# Side-chain swaps in a nanobody against transcription factor E

How can a binder grip a surface that mixes exposed backbone, aromatic rings and charged side chains? That was the problem posed by this site on the HTH TFE/IIEalpha-type domain of transcription factor E from Methanococcoides burtonii. Covering rings tends to be favorable, but polar groups that lose their water need new partners.

Target sequence: NDPVVRGYLLQLIGEEGIEMIENMPEGEVTDEQIAEASGVMLNIVRRTLFIMNENNLAVCRRERDSSSGWLTYLWQLDLSDIE

Starting nanobody: QVQLVESGGGLVQAGGSLRLSCAASGLTLSRYLMAWFRRAPGKEREFVAAIEWSDGSTYYADSVKGRFTISRDHAKNTVSLQMNSLRPEDTAVYYCAALPLMFTANVRDPSDYDYWGQGTRVTVSA

Here is the predicted structure of the unmutated complex.
């Protein structure tokens, strides 16, 4: 919504990254849930989340189930510093 | 370029021991879980053991628990699998693999691993 913020994000994560953000579900979600909701390919979602995390624009928490072997990463945006 | 290179395979009699090693290059291992899988003739790859590089947390298949030990060496950038009390059923090609610790995955599922070595053959004779 802010042209300066959008320009920064476009340079950082590209058009597909913007599409991901605009269609991201509320709350804490997995990378697969983000891909499903946004229509963006999973590999692009993962790349975008990595870049955003490196720039403090996304955070995750891990849930580990040692008995089953599942590692679940729940993502959410943190855009407060650039708005 | 990422490379995982296994070594230490060979022929051993039942009840014996063998130590496999996996040398990793081209990865920032603190961001990965390292694992061993194995593939017996005519079978699909099966999970053996895994270790998270940074905190040392380990995972074992039930069939190897108590007999195999996975470990890491930060100085050599290697992961090892100590295999004790070997059985003929342990005969397989053993593969080293790496899983990125950032996205939802199952450590026991080979399809979730991004990088694979070429494998080292272990044969356990009766």
């Amino acid at each position: 919504n802010d042209p300066v913020v959008r320009g920064y994000l476009l340079q950082l994560i590209g058009e597909e990254g913007i599409e991901m953000i605009e269609n991201m579900p509320e709350g804490e979600v997995t990378d697969e849930q983000i891909a499903e909701a946004s229509g963006v390919m999973l590999n692009i979602v993962r790349r975008t989340l990595f870049i955003m995390n490196e720039n403090n624009l996304a955070v995750c928490r891990r849930e580990r189930d040692s008995s089953s072997g599942w590692l679940t990463y729940l993502w959410q945006l943190d855009l407060s510093d650039i708005e | 370029q990422v490379q995982l290179v296994e070594s230490g395979g060979g022929l051993v009699q039942a009840g014996g021991s063998l130590r496999l090693s996996c040398a990793a290059s081209g990865l920032t291992l603190s961001r990965y879980l390292m694992a061993w899988f194995r593939r017996a003739p005519g079978k699909e790859r099966e999970f053996v053991a895994a270790i998270e590089w940074s905190d040392g947390s380990t995972y074992y298949a039930d069939s190897v628990k108590g007999r195999f030990t996975i470990s890491r060496d930060h100085a050599k950038n290697t992961v090892s699998l100590q295999m004790n009390s070997l059985r003929p059923e342990d005969t397989a090609v053993y593969y080293c693999a790496a899983l990125p610790l950032m996205f939802t995955a199952n450590v026991r599922d080979p399809s979730d691993y991004d990088y694979w070595g070429q494998g080292t053959r272990v044969t356990v004779s009766a």

Every effect on binding described here, like every structure, was predicted by computation rather than measured. Residues are numbered sequentially along each chain, not by an antibody scheme.

In the starting model, the binder's CDR3 loop ran along the target strand from Gly69 to Tyr73 and reached the neighboring helices. In CDR2, Glu52 formed salt bridges with target Arg62 and Arg64. Each step was compared with the current lead, the best design up to that point.

## Step 1: R31L, R108F and S111D

Together these swaps were expected to enhance affinity, and all were carried forward. Binder Arg108 had only grazed the target from Ser66 to Gly69, whereas Phe108 lay against Ser67, Ser68 and Gly69, perhaps because a flat ring suits such small residues. In CDR1, Leu31 gave up a salt bridge to target Glu54, while CDR3 position 111 had no lasting contact before or after. No single swap can take the credit.

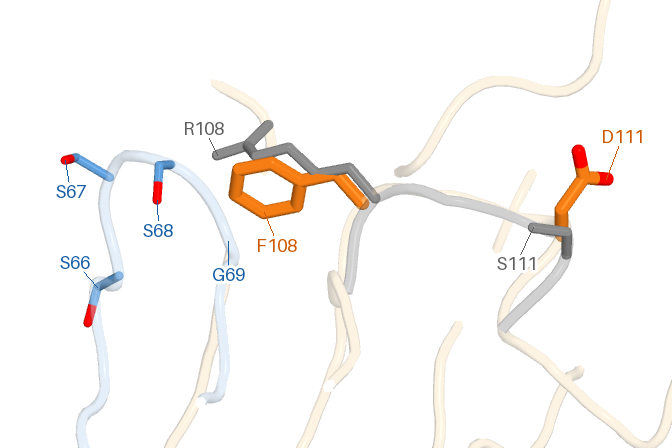
R108F and S111D with target Ser66 to Gly69, showing old side chains in gray, new ones in orange and target residues in blue. Throughout, dashed lines are the polar contacts of just the one model drawn; the text counts only contacts that most of the models share.

## Step 2: N106E

The predicted effect was strongly negative, so the current lead stood. Binder Asn106 had hydrogen-bonded to the backbone of target Ser68 and rested against Gly69 and Trp70. The variant could not be placed reliably on the target, leaving its contacts unknown.

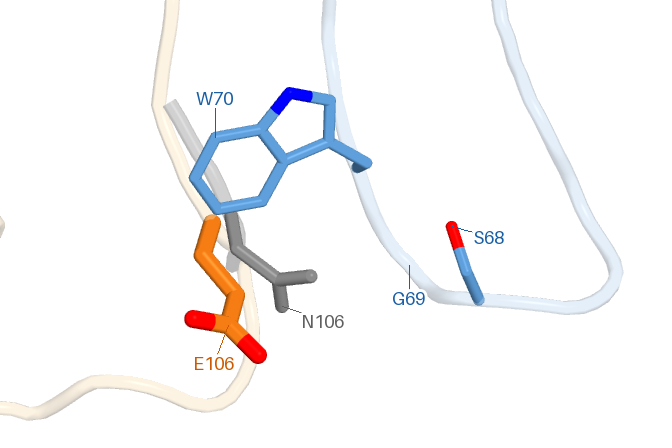
N106E with target Ser68, Gly69 and Trp70.

## Step 3: F108L

This swap was expected to reduce affinity and was dropped. Leucine merely brushed target Ser68 and Gly69, and binder Asn106 lost its hydrogen bond to Ser68. A branched side chain probably covered this turn less well than a ring.

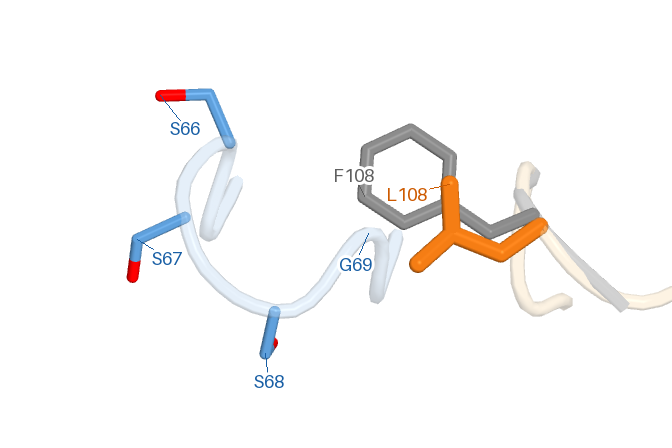
F108L with target Ser66 to Gly69.

## Step 4: F103Y

A large positive effect was predicted, and tyrosine entered the current lead. In CDR3, Phe103 had touched target Asp31, Arg46, Leu49 and Trp75, of which Tyr103 kept only Arg46. However, the backbones of binder Met102 and Thr104 gained hydrogen bonds to target Tyr73 and Asp31, respectively. The more polar side chain may have let its neighbors settle more favorably.

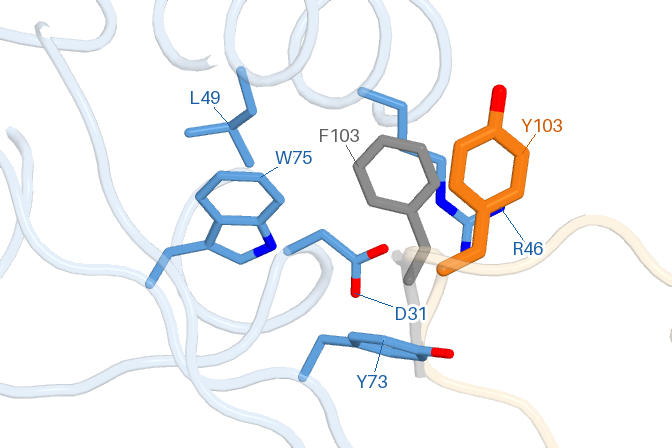
F103Y with target Asp31, Arg46, Leu49, Tyr73 and Trp75.

## Step 5: P100K

Lysine was expected to reduce affinity sharply, and proline stayed. Neither made steady contact with the target, yet nearby binder Met102 lost its hold on target Tyr73 and Trp75. Proline restricts backbone motion and may have kept CDR3 in shape.

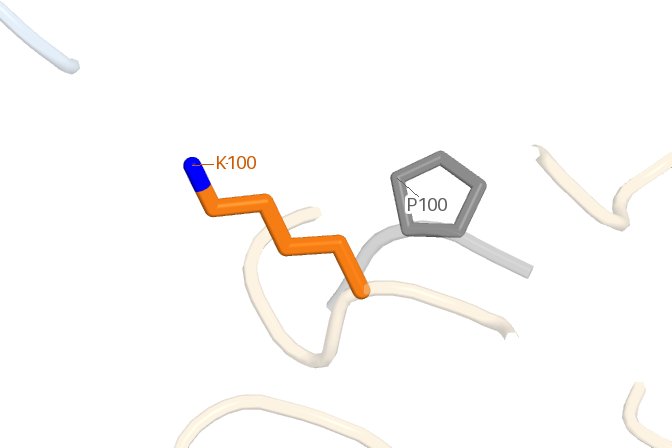
P100K, with no target residue near enough to draw.

## Step 6: V107H

The predicted effect was negative, so valine remained. Histidine preserved this CDR3 position's backbone pairing with target Gly69 and contact with Leu71, even adding a hydrogen bond to Gly69. But binder Glu52 and Ser57 lost their bonds to target Arg64, suggesting that the larger side chain disturbed CDR2.

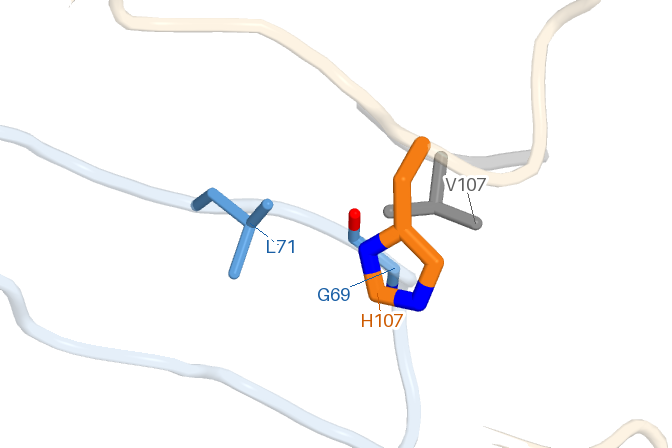
V107H with target Gly69 and Leu71.

## Step 7: D114E

Expected to enhance affinity slightly, this swap was kept. Neither acidic residue at this CDR3 position steadily touched the target, so the contacts do not explain the gain.

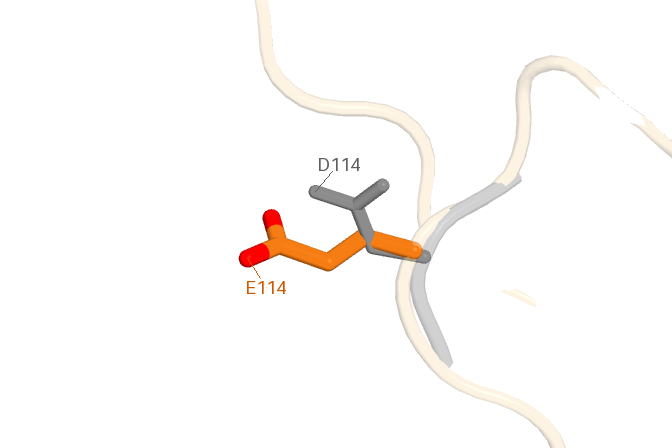
D114E, with no target residue near enough to draw.

## Step 8: N106E

On the updated lead, the predicted effect was again strongly negative, and the swap was discarded. Glu106 touched target Trp70 but lacked asparagine's contact with Gly69 and its bond to the Ser68 backbone. An amide can donate a hydrogen bond and a carboxylate cannot, which may account for the loss.

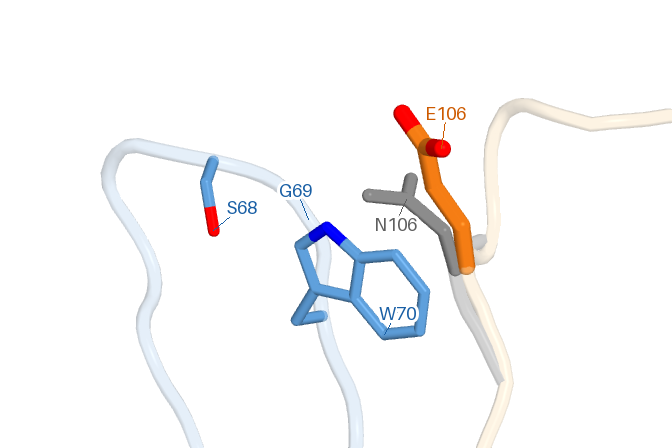
N106E beside target Ser68, Gly69 and Trp70.

## Step 9: M102V, Y103L and A105L

This CDR3 combination was expected to reduce affinity greatly and was not adopted. Previously, binder Met102 had engaged target Tyr73 and Trp75, Tyr103 had met target Arg46, and Ala105 had paired backbones with target Leu71. No trustworthy bound arrangement emerged afterward, and the blame cannot be assigned to any one swap.

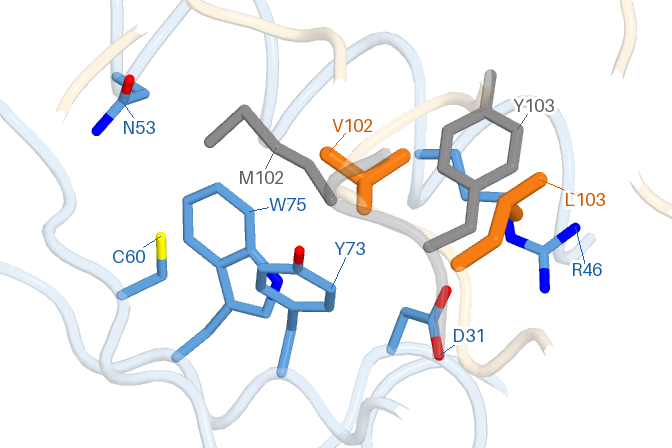
M102V and Y103L with target Asp31, Arg46, Asn53, Cys60, Tyr73 and Trp75.

## Step 10: E52Q

The predicted effect was roughly neutral, and the current lead retained glutamate. Its salt bridges to target Arg62 and Arg64 gave way to a hydrogen bond with Arg62. New contacts, from binder Leu31 to target Phe50 and binder Met102 to target Asn53, may have compensated, or the charge may have contributed little.

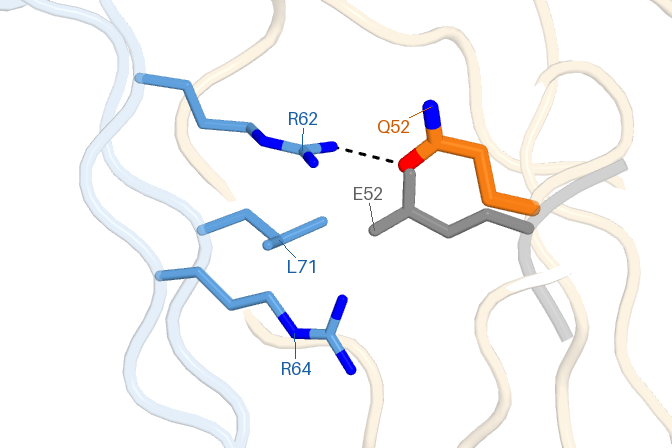
E52Q with target Arg62, Arg64 and Leu71.

## Step 11: T104S

Serine was expected to reduce affinity substantially, so threonine stayed. Ser104 still bonded to the backbone of target Tyr73, but lost threonine's contacts with Trp70 and Thr72 and its backbone hydrogen bonds to Asp31 and Arg46. Threonine's extra methyl group plausibly seated the loop where those bonds could form.

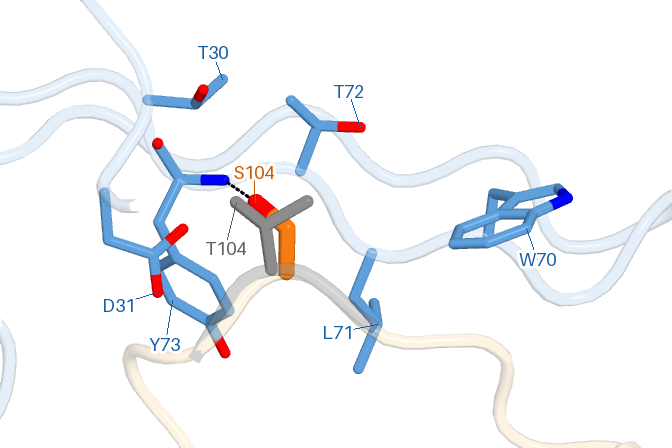
T104S with target Thr30, Asp31 and Trp70 to Tyr73.

## Step 12: Y103N

Here the predicted effect was positive, and asparagine joined the current lead. Like tyrosine, it leaned against target Arg46, so the contacts offer no explanation. Evidently the position did not need a ring.

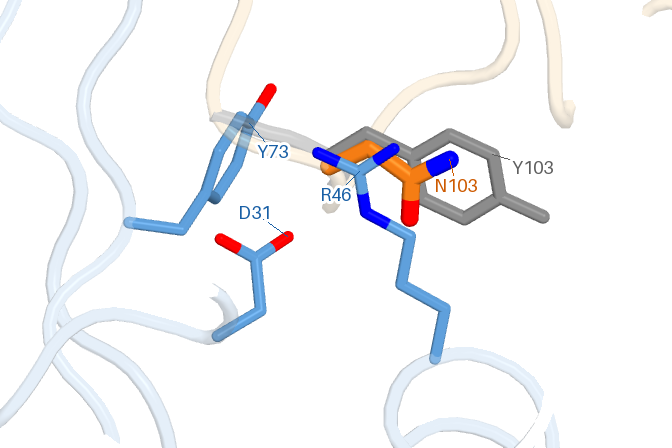
Y103N with target Asp31, Arg46 and Tyr73.

## Step 13: V107K

A slightly negative effect was predicted, and lysine was set aside. It maintained the backbone pairing with target Gly69 but no longer touched Leu71. As with histidine, binder Glu52 lost its salt bridge to target Arg64, suggesting that compact valine better accommodated CDR2.

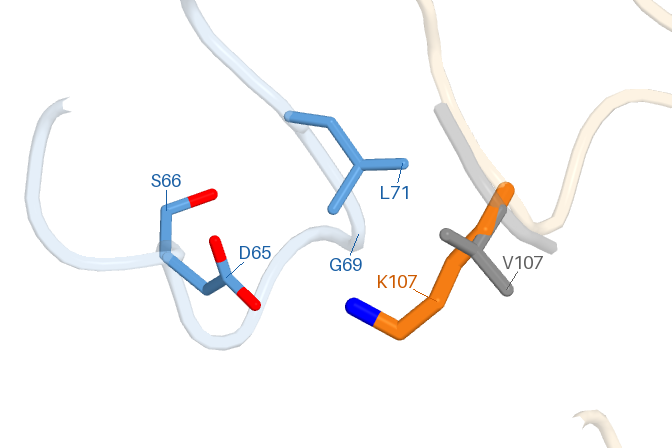
V107K with target Asp65, Ser66, Gly69 and Leu71.

## Step 14: N103F

Restoring phenylalanine was expected to reduce affinity markedly, so asparagine remained. The ring regained target Asp31, Leu49 and Trp75, while binder Met102 lost its hydrogen bond and packing with target Tyr73. This mirrored step 4, suggesting that the nonpolar ring made its contacts at its neighbor's expense.

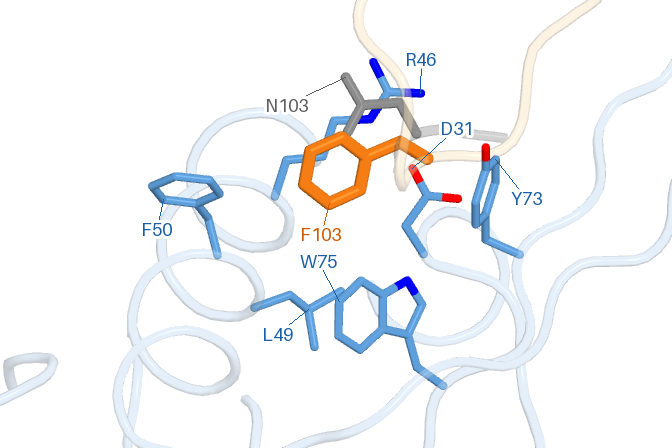
N103F with target Asp31, Arg46, Leu49, Phe50, Tyr73 and Trp75.

## Step 15: N106E

Once more the predicted effect was strongly negative, leaving the current lead unchanged. Glutamate again kept only the contact with target Trp70, so the change at binder position 103 had not rescued it.

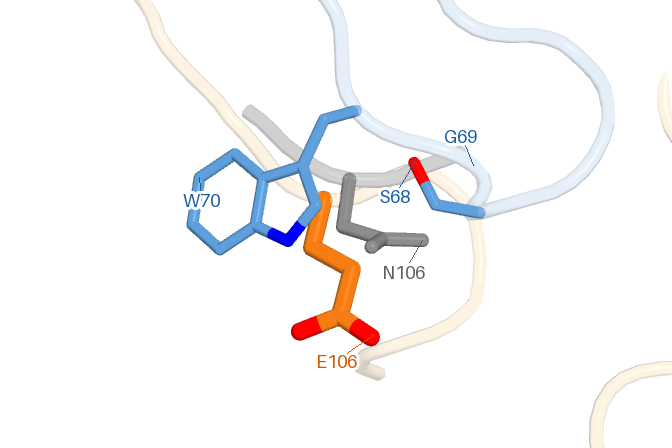
N106E alongside target Ser68, Gly69 and Trp70.

## Step 16: N106I

Isoleucine was also expected to reduce affinity greatly and was rejected. It touched target Trp70 but lost Gly69 and the bond to Ser68. Since isoleucine is neutral, charge alone cannot explain the results at this position. The missing amide is the likelier common cause.

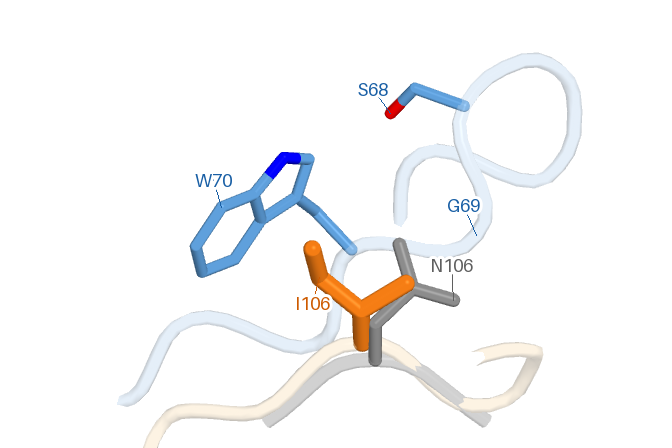
N106I with target Ser68, Gly69 and Trp70.

## The resulting design: R31L, F103N, R108F, S111D and D114E

The best design overall came from step 12. Its interface was modelled with confidence, and its combined swaps were expected to enhance affinity greatly over the start.

Final sequence: QVQLVESGGGLVQAGGSLRLSCAASGLTLSLYLMAWFRRAPGKEREFVAAIEWSDGSTYYADSVKGRFTISRDHAKNTVSLQMNSLRPEDTAVYYCAALPLMNTANVFDPDDYEYWGQGTRVTVSA

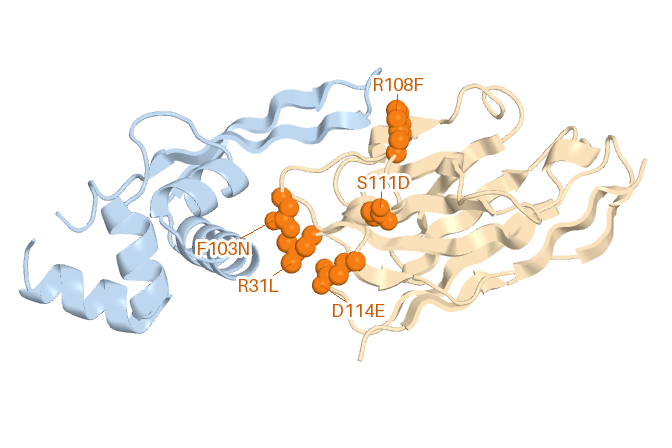
The final complex, with the target pale blue, the binder pale orange and side chains that differ from the start as orange spheres.

## What this target wants from a binder

The predictions favored a CDR3 that followed the target's strand, with Ala105 and Val107 pairing backbones with target Leu71 and Gly69. Within that loop, they preferred threonine at 104 against target Trp70 and Thr72, asparagine at 106 to bond with the target's Ser68 backbone, compact valine at 107 and an aromatic ring at 108. Position 103 did best with a small polar amide beside target Arg46. Binder Met102 lay against target Tyr73 and Trp75, possibly supported by Pro100 in the same loop.

Outside CDR3, Leu31 touched target Phe50, Tyr59 engaged target Arg64, and Glu52 paired with target Arg62 and Arg64, although glutamine served about as well.

The predictions most disfavored lysine at binder position 100, phenylalanine at 103, serine at 104, and glutamate or isoleucine at 106. Leucine at 108 and larger polar residues at 107 carried smaller penalties. Extra contacts at one position were a poor guide when the rest of the interface lost its hydrogen bonds.